Changing the interface of a minibinder against a Ralstonia oxidoreductase fragment

The target was the N-terminal part of a probable truncated oxidoreductase from Ralstonia pseudosolanacearum.

Target sequence: MKRVQFDRYGSADAMRVGKYEVRQPKRGQVLVRVKAAAINPLDWKQRQGAMRLFMDKRFPKGMGSDFAGVVEAVGEGVDTFHVGDEVLGTMDVKRPGAFAEALVTASTNLVSCSVVNWSKFT

Starting binder sequence: SSKEADEFYNMIKSPEMQKEMKKFISDKKLEYVLEVVDKVAAQTKNPNLLMRIFMMVMAEAAAH

Structure prediction before any mutation:
Amino acid sequence: MKRVQFDRYGSADAMRVGKYEVRQPKRGQVLVRVKAAAINPLDWKQRQGAMRLFMDKRFPKGMGSDFAGVVEAVGEGVDTFHVGDEVLGTMDVKRPGAFAEALVTASTNLVSCSVVNWSKFT
Amino acid sequence: SSKEADEFYNMIKSPEMQKEMKKFISDKKLEYVLEVVDKVAAQTKNPNLLMRIFMMVMAEAAAH
């Protein structure tokens, strides 16, 4: 799997596209195949080290918070989502990684895309 | 936290907040925004996710 990641805190030159091993979702987690991700100011604040007290010390770290995608797998105890479900979500601040082909996150970080019918606004 | 999500949900539903939202969007769109907020709150107690989706739907409603 590929993702945007950084090997040290710093400016934009710390970023690269790298290989990333996507783990199986643990209890309460969901594996999502990412279809879209949004760019937010939080993304470069995390890369610059502004949030380092909340993040683990290991590198490389992922980037990106907000995403839309499709459920690929569910961990034990997850009955609110099923494989093939379309979801919207946001990553925990301490574990960014939405700029990726796939990600694992807590099921509480997701909602069904069906919560919004966007055509109601046009 | 679940408490923070409940506090944010209650703030969005308050008469004061709805009066402010009516300055930017029609009553019909406001009714639908509140329905979306209800659906999201039924699926998650993550306050950040609720806020993000609320902000997205308000922006879309105000743009049209």

All structures and binding effects described here came from computational prediction, and none was measured at the bench.

Trial 1 combined Y32I and I53M and gave a predicted loss. In the parent, at this point the starting design, Y32 on the binder's third helix hydrogen-bonded to the backbone of target N117 and lay against target K120 and F121. Binder I53, on the fourth helix, only grazed target V111 and V116. The variant could not be placed reliably on the target. Isoleucine has neither the ring nor the hydroxyl of tyrosine, a plausible cause, although the swaps were not separated.

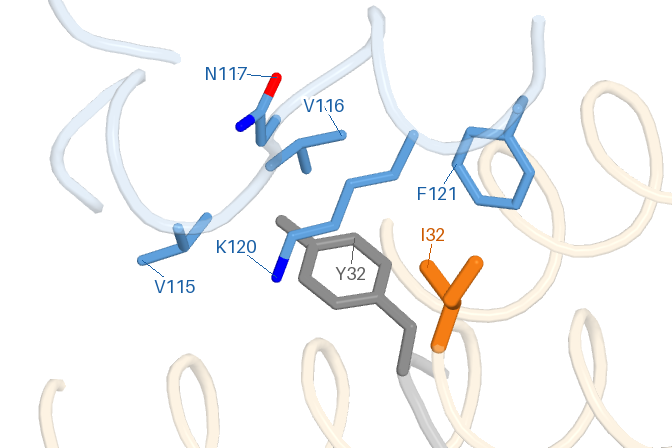
Y32I is shown near target N117, K120 and F121, with the old side chain in gray, the new one in orange and target residues in blue. Here and below, any dashes link polar atoms that lie close in one sampled model; the description keeps to bonds found in a majority of the models.

In trial 2, Q43Y with I53V underperformed in silico. Binder Q43, late in the third helix, had rested on target V111 and hydrogen-bonded to the backbone of target S112. No dependable complex emerged after the swaps. A rigid tyrosine may have been unable to reproduce the bond made by the flexible amide, though shortening residue 53 could also have contributed.

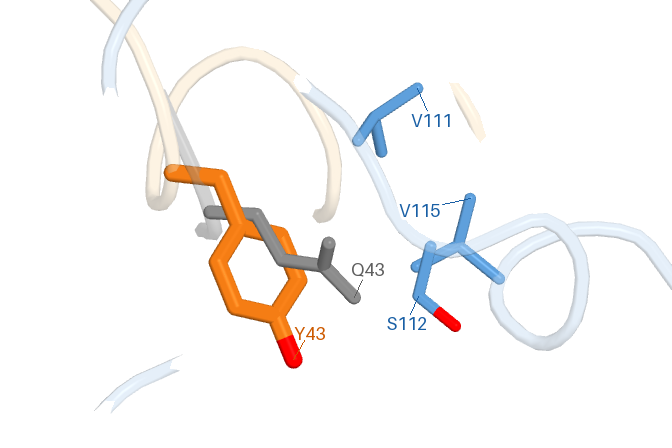
Q43Y is shown with target V111, S112 and V115.

Trial 3 paired L34Y with R52S, and the prediction was essentially unchanged. Binder position 34 made no consistent target contact with either side chain. On the fourth helix, R52 had formed a hydrogen bond to target N40 and a salt bridge with target D66, whereas serine only hydrogen-bonded to D66. Elsewhere, binder K29 met target F121 and binder N46 bonded to the backbone of target T108, perhaps offsetting the missing salt bridge. The parent was retained.

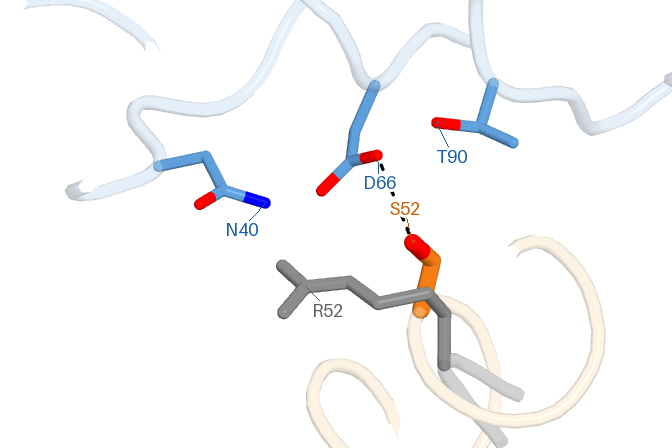
R52S is shown with target N40, D66 and T90.

Q43W and T44R, made together in trial 4, brought a predicted loss. Binder T44, in the loop after the third helix, had hydrogen-bonded to the backbone of target T108 and shared target V111 with binder Q43. The variant's position on the target was uncertain. Both replacements were much larger, so either could have crowded a spot where modest polar side chains had reached the target's backbone.

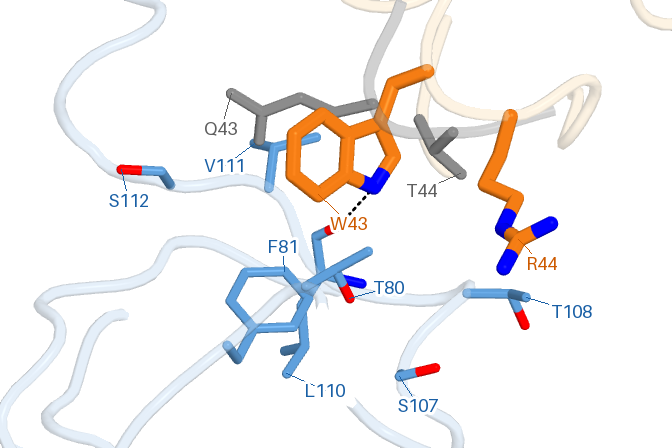
Q43W and T44R are shown with target residues including T108, V111 and S112.

Trial 5 made the single swap M56I, which underperformed in silico. Binder M56, on the fourth helix, had only brushed target W118, yet the isoleucine variant yielded no trustworthy arrangement. So slight a contact explained little. Isoleucine branches at its beta carbon and may have suited this helical position less well than a flexible, unbranched chain.

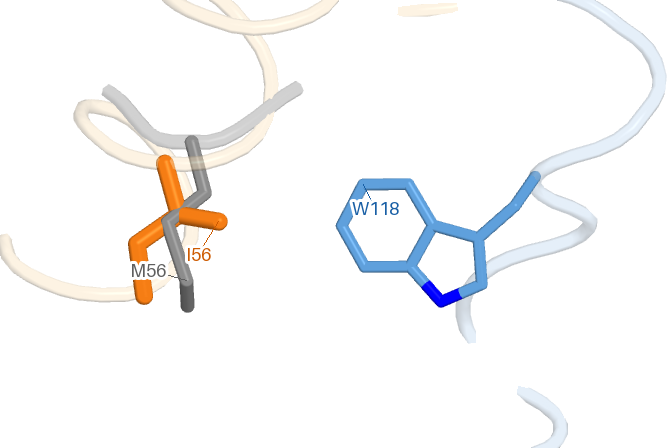
M56I is shown beside target W118.

For trial 6, V57L and E60D, the result was a predicted loss. On the fourth helix, binder V57 had sat against target V116, W118 and F121, and binder E60 against the same two aromatic rings. The model could not settle on a binding mode for the variant. Leucine may have overfilled the space, or aspartate, a poor helix former, may have brought its charge too close to the rings.

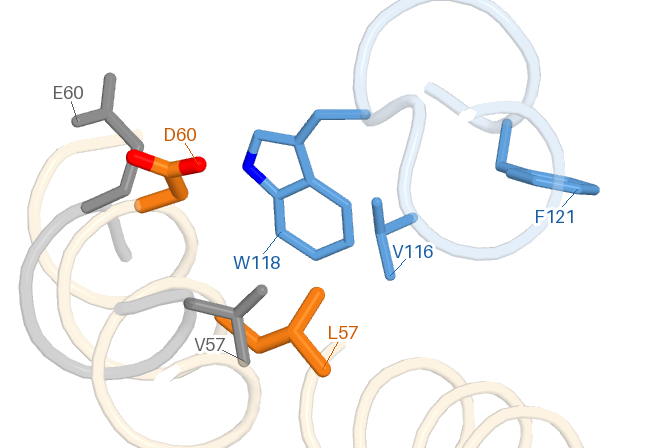
V57L and E60D are shown with target V116, W118 and F121.

Trial 7 introduced R52A and M56V and underperformed in silico. Alanine could not reproduce the bonds from binder R52 to target N40 and D66, and valine put another beta-branched residue near target W118. No reliable complex was obtained. Since isoleucine at 56 had been unfavorable on its own, the loss could not simply be assigned to removing the arginine.

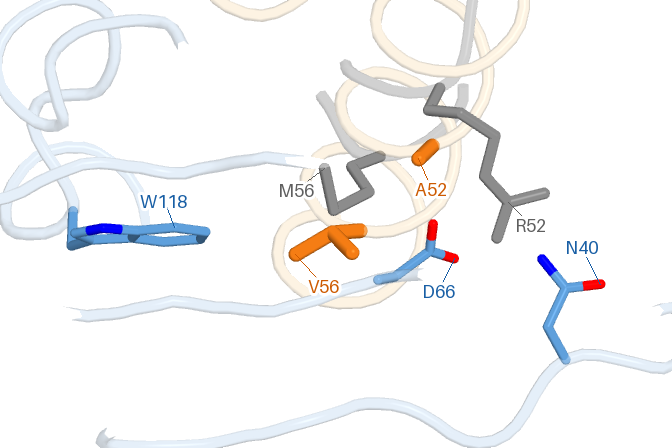
R52A and M56V are shown with target N40, D66 and W118.

In trial 8, E60M alone left predicted binding about level. Methionine touched target W118 and F121, as glutamate had. Binder Y32 and M56 gained nonpolar contacts with target N117 and W118, respectively, while binder V33 and V36 lost theirs with target F121 and V116. The contacts seemed to have been redistributed without net benefit, and the swap was not kept.

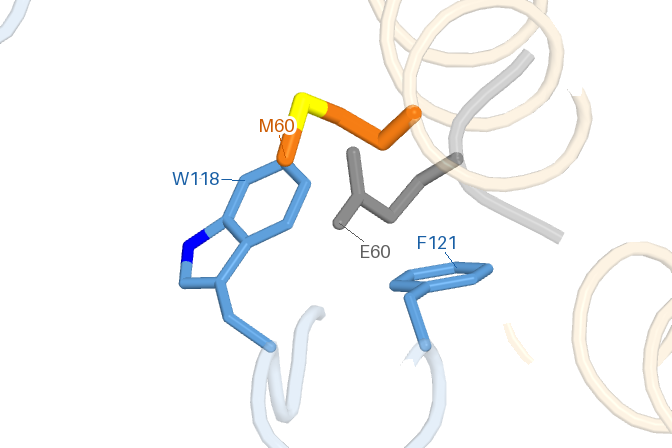
E60M is shown with target W118 and F121.

Trial 9 joined K39R with M56K and outperformed the parent in silico. Binder K39, on the third helix, had leaned on target V115. Arginine preserved that contact and added a hydrogen bond to the V115 backbone, which its long reach and multiple donors plausibly allowed. Binder K56 lay more fully against target W118 than methionine had, a pairing that suits lysine because both its hydrocarbon stem and its charge can interact with an aromatic ring. Binder R52 also met target T90. Neither swap could be credited alone, and both entered the new parent.

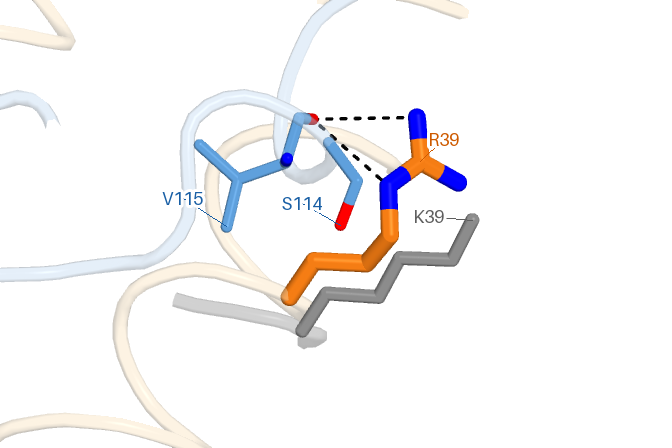
K39R is shown with target S114 and V115.

Trial 10, L49I with E60M, produced a predicted loss. Binder L49, early in the fourth helix, had covered target G89, T90, N109 and L110. Isoleucine kept G89 and L110 and reached V111, but gave up T90 and N109. Binder M60 retained the aromatic contacts, and binder N46 gained a bond to the target T108 backbone. Because E60M had been neutral earlier, the altered branching at 49 was the likelier cause.

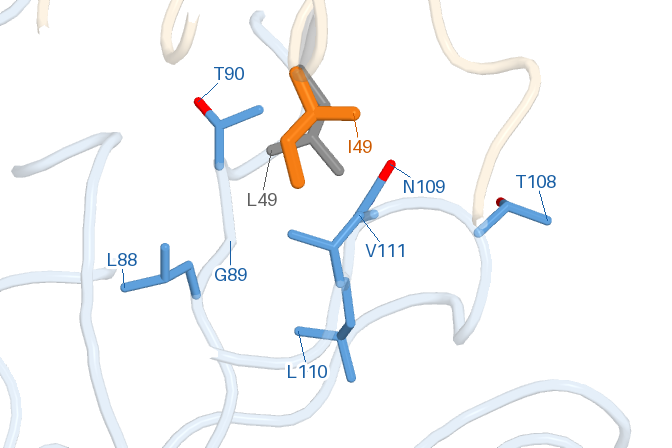
L49I is shown with target residues including G89, T90, N109, L110 and V111.

E60A, in trial 11, made no appreciable difference in silico. Even alanine at this binder position touched target W118 and F121, suggesting that the glutamate's charge was dispensable. Binder K56 left W118 and formed a salt bridge with target D66, apparently an even exchange. The parent stayed as it was.

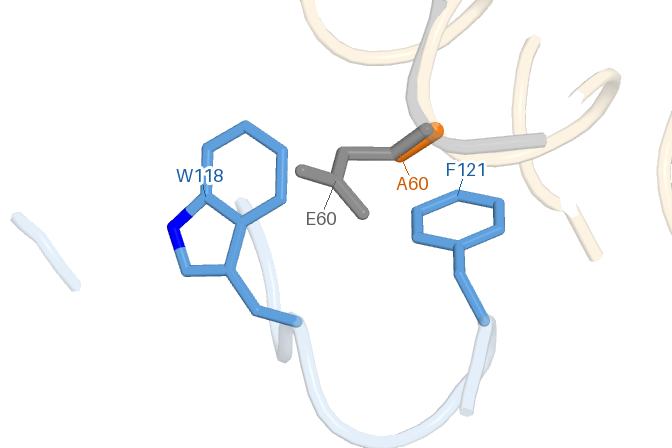
E60A is shown with target W118 and F121.

Trial 12 tested V40Y, and the predicted loss was large. Binder V40, on the third helix, had nestled against target V115. With tyrosine there, the binder had no well-defined placement. The likely reading was that a space suited to a small aliphatic group could not hold an aromatic ring.

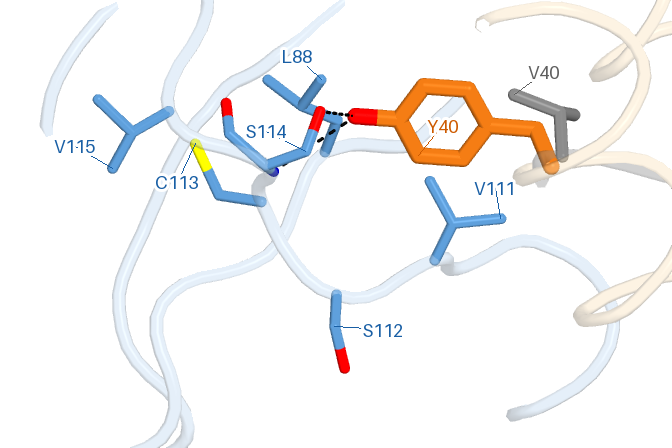
V40Y is shown with target residues including V111, S112 and V115.

In trial 13, Y32F together with E60R underperformed in silico. Binder F32 lay against target N117, W118, K120 and F121 but, lacking a hydroxyl, no longer hydrogen-bonded to the N117 backbone. Binder R60 kept W118 and lost F121. Binder K29 gained contact with F121, while binder V33, R52 and K56 parted from target F121, N40 and W118, respectively. The ring's wider contacts did not rescue the pair, and either swap could have been responsible.

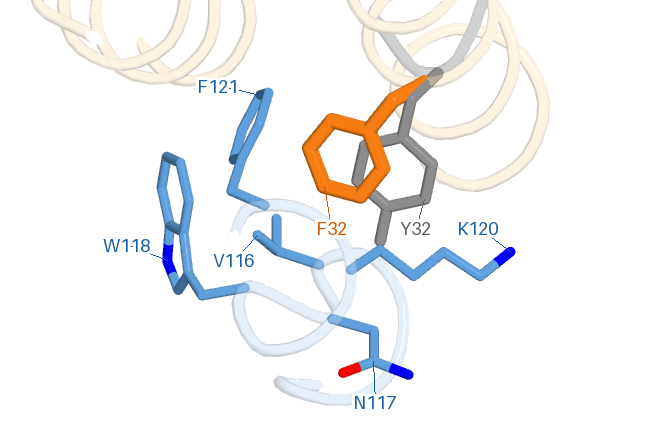
Y32F is shown with target V116, N117, W118, K120 and F121.

The lone swap of trial 14, R39H, caused a large predicted loss. Binder R39 had both touched target V115 and bonded to its backbone, and the histidine variant could not be positioned with any certainty. Histidine is shorter, stiffer and mostly uncharged, so it probably could not stand in for either arginine or the original lysine.

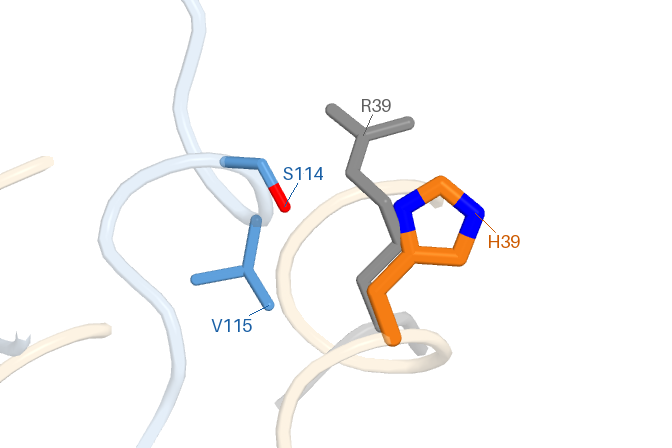
R39H is shown with target S114 and V115.

Trial 15 combined R39E with E60N for a predicted loss. Again the model offered no dependable complex. Glutamate at binder position 39 reversed the charge and could not donate the hydrogen bond to the target V115 backbone, consistent with a preference for a long, basic residue. Asparagine at 60, beside target W118 and F121, may have added to the penalty.

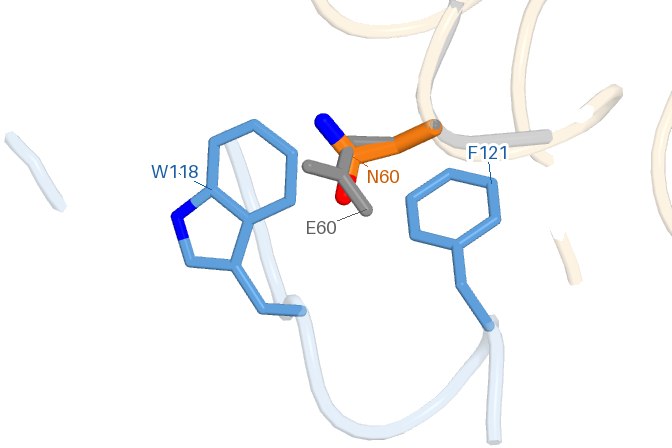
E60N is shown with target W118 and F121.

With V57A and E60M, trial 16 delivered a predicted gain. Binder V57 had contacted target W118 and F121, whereas alanine touched only F121, and binder M60 kept both rings. Further away, binder N46 bonded to the backbone of target T108 and binder L49 reached target V111. A smaller residue at 57 may have let the helix seat better, in keeping with the earlier loss involving leucine. E60M had not helped before, but V57A was not tested alone, so the gain belonged to the pair. Both were carried forward.

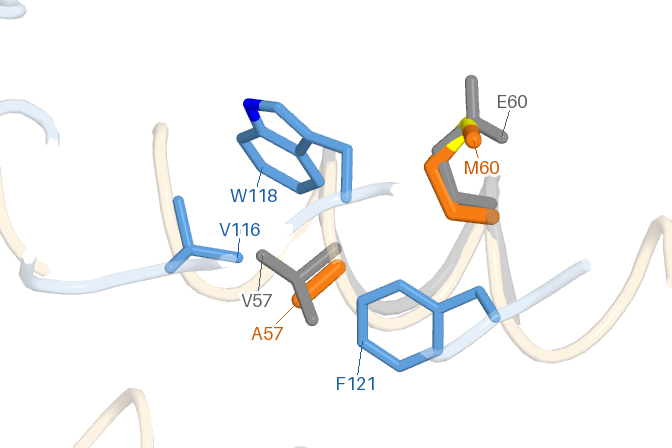
V57A and E60M are shown with target V116, W118 and F121.

Trial 17 made the swap K29Q and underperformed by a wide margin in silico. At this position on the binder's third helix, lysine and glutamine alike only skimmed target F121, so the local contacts did not explain the result. The hydrogen bonds from binder R39 and N46 to the backbones of target V115 and T108 disappeared, suggesting that removing the charge had shifted the binder more broadly.

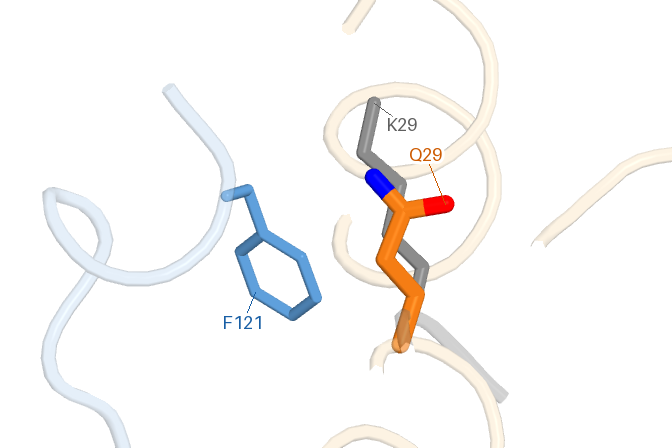
K29Q is shown beside target F121.

In trial 18, V33L gave a predicted gain. Leucine, like valine, rested on target F121, and its neighbors on the binder's third helix, K29 and V36, now engaged that ring too. Binder M60 and H64 released it, and binder N46 lost its bond to target T108. The longer side chain, also a better helix former, seemed to have favored holding F121 from the third helix. This variant became the parent.

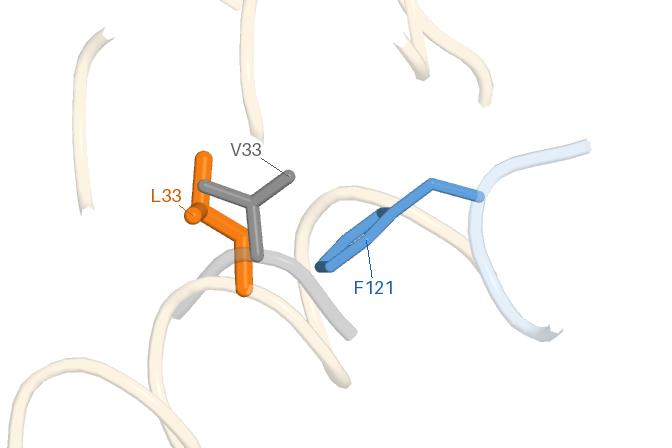
V33L is shown beside target F121.

Trial 19 applied Y32F by itself, with a large predicted loss. The ring at binder position 32 still lay against target K120 and F121, but the hydrogen bond to the target N117 backbone was gone. As the side chains differ only by a hydroxyl, the comparison pointed to that bond as an important anchor. The parent was kept.

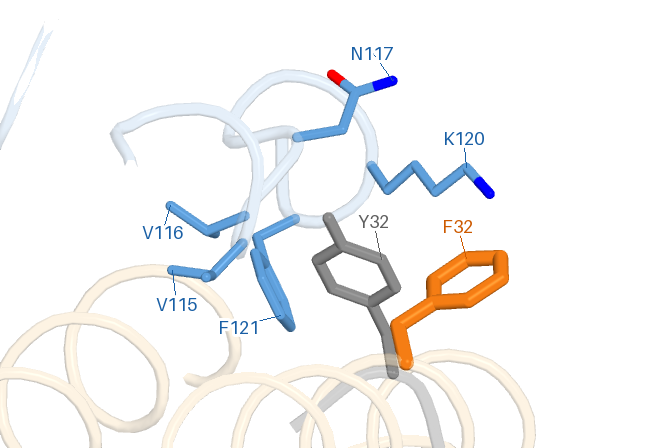
Y32F is shown with target V115, V116, N117, K120 and F121.

The best design was therefore that of trial 18, carrying V33L, K39R, M56K, V57A and E60M. It far outperformed the starting design in silico, and its interface was modelled with confidence.

Final binder sequence: SSKEADEFYNMIKSPEMQKEMKKFISDKKLEYLLEVVDRVAAQTKNPNLLMRIFMKAMAMAAAH

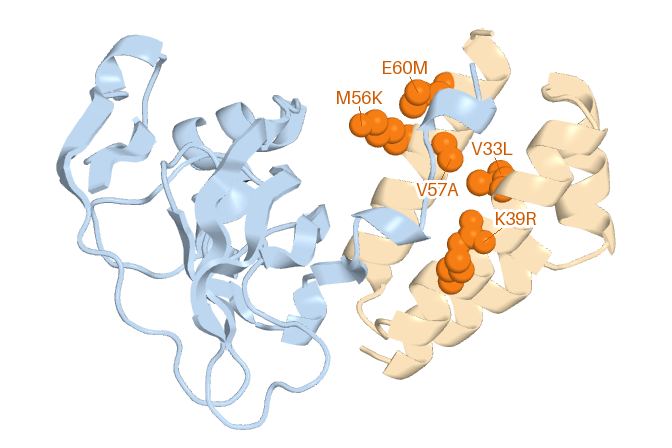
The whole final complex is shown with the target in pale blue, the binder in pale orange and the side chains that differ from the start as orange spheres.

The predictions favored a binder that surrounded the target's aromatic residues with well-sized side chains. Target F121 was held by binder K29, Y32, L33, V36, A57 and A61, and target W118 by binder K56 and M60. Leucine was preferred to valine at 33, and lysine to glutamine at 29, where it finally bonded to the F121 backbone. Alanine at 57 and unbranched lysine at 56 each arrived in a favorable pair. Position 60 was more tolerant, accepting glutamate, methionine or alanine.

The predictions also favored hydrogen bonds to the target's backbone: binder Y32 to N117, R39 to V115, Q43 to S112 and T44 to T108. The evidence was clearest for tyrosine at 32 and a long, basic residue at 39. Between these anchors, a compact valine at binder position 40 suited target V115, and leucine at 49 suited the patch around target G89, T90 and L110. Binder R52 supplied a salt bridge to target D66, although a variant with serine there held level.

The swaps to avoid, on these predictions, were Y32F, K29Q, R39H, V40Y and M56I, each unfavorable alone. Paired swaps also argued, less firmly, against bulky residues at binder positions 43 and 44, isoleucine at 49, leucine at 57 and a negative charge at 39.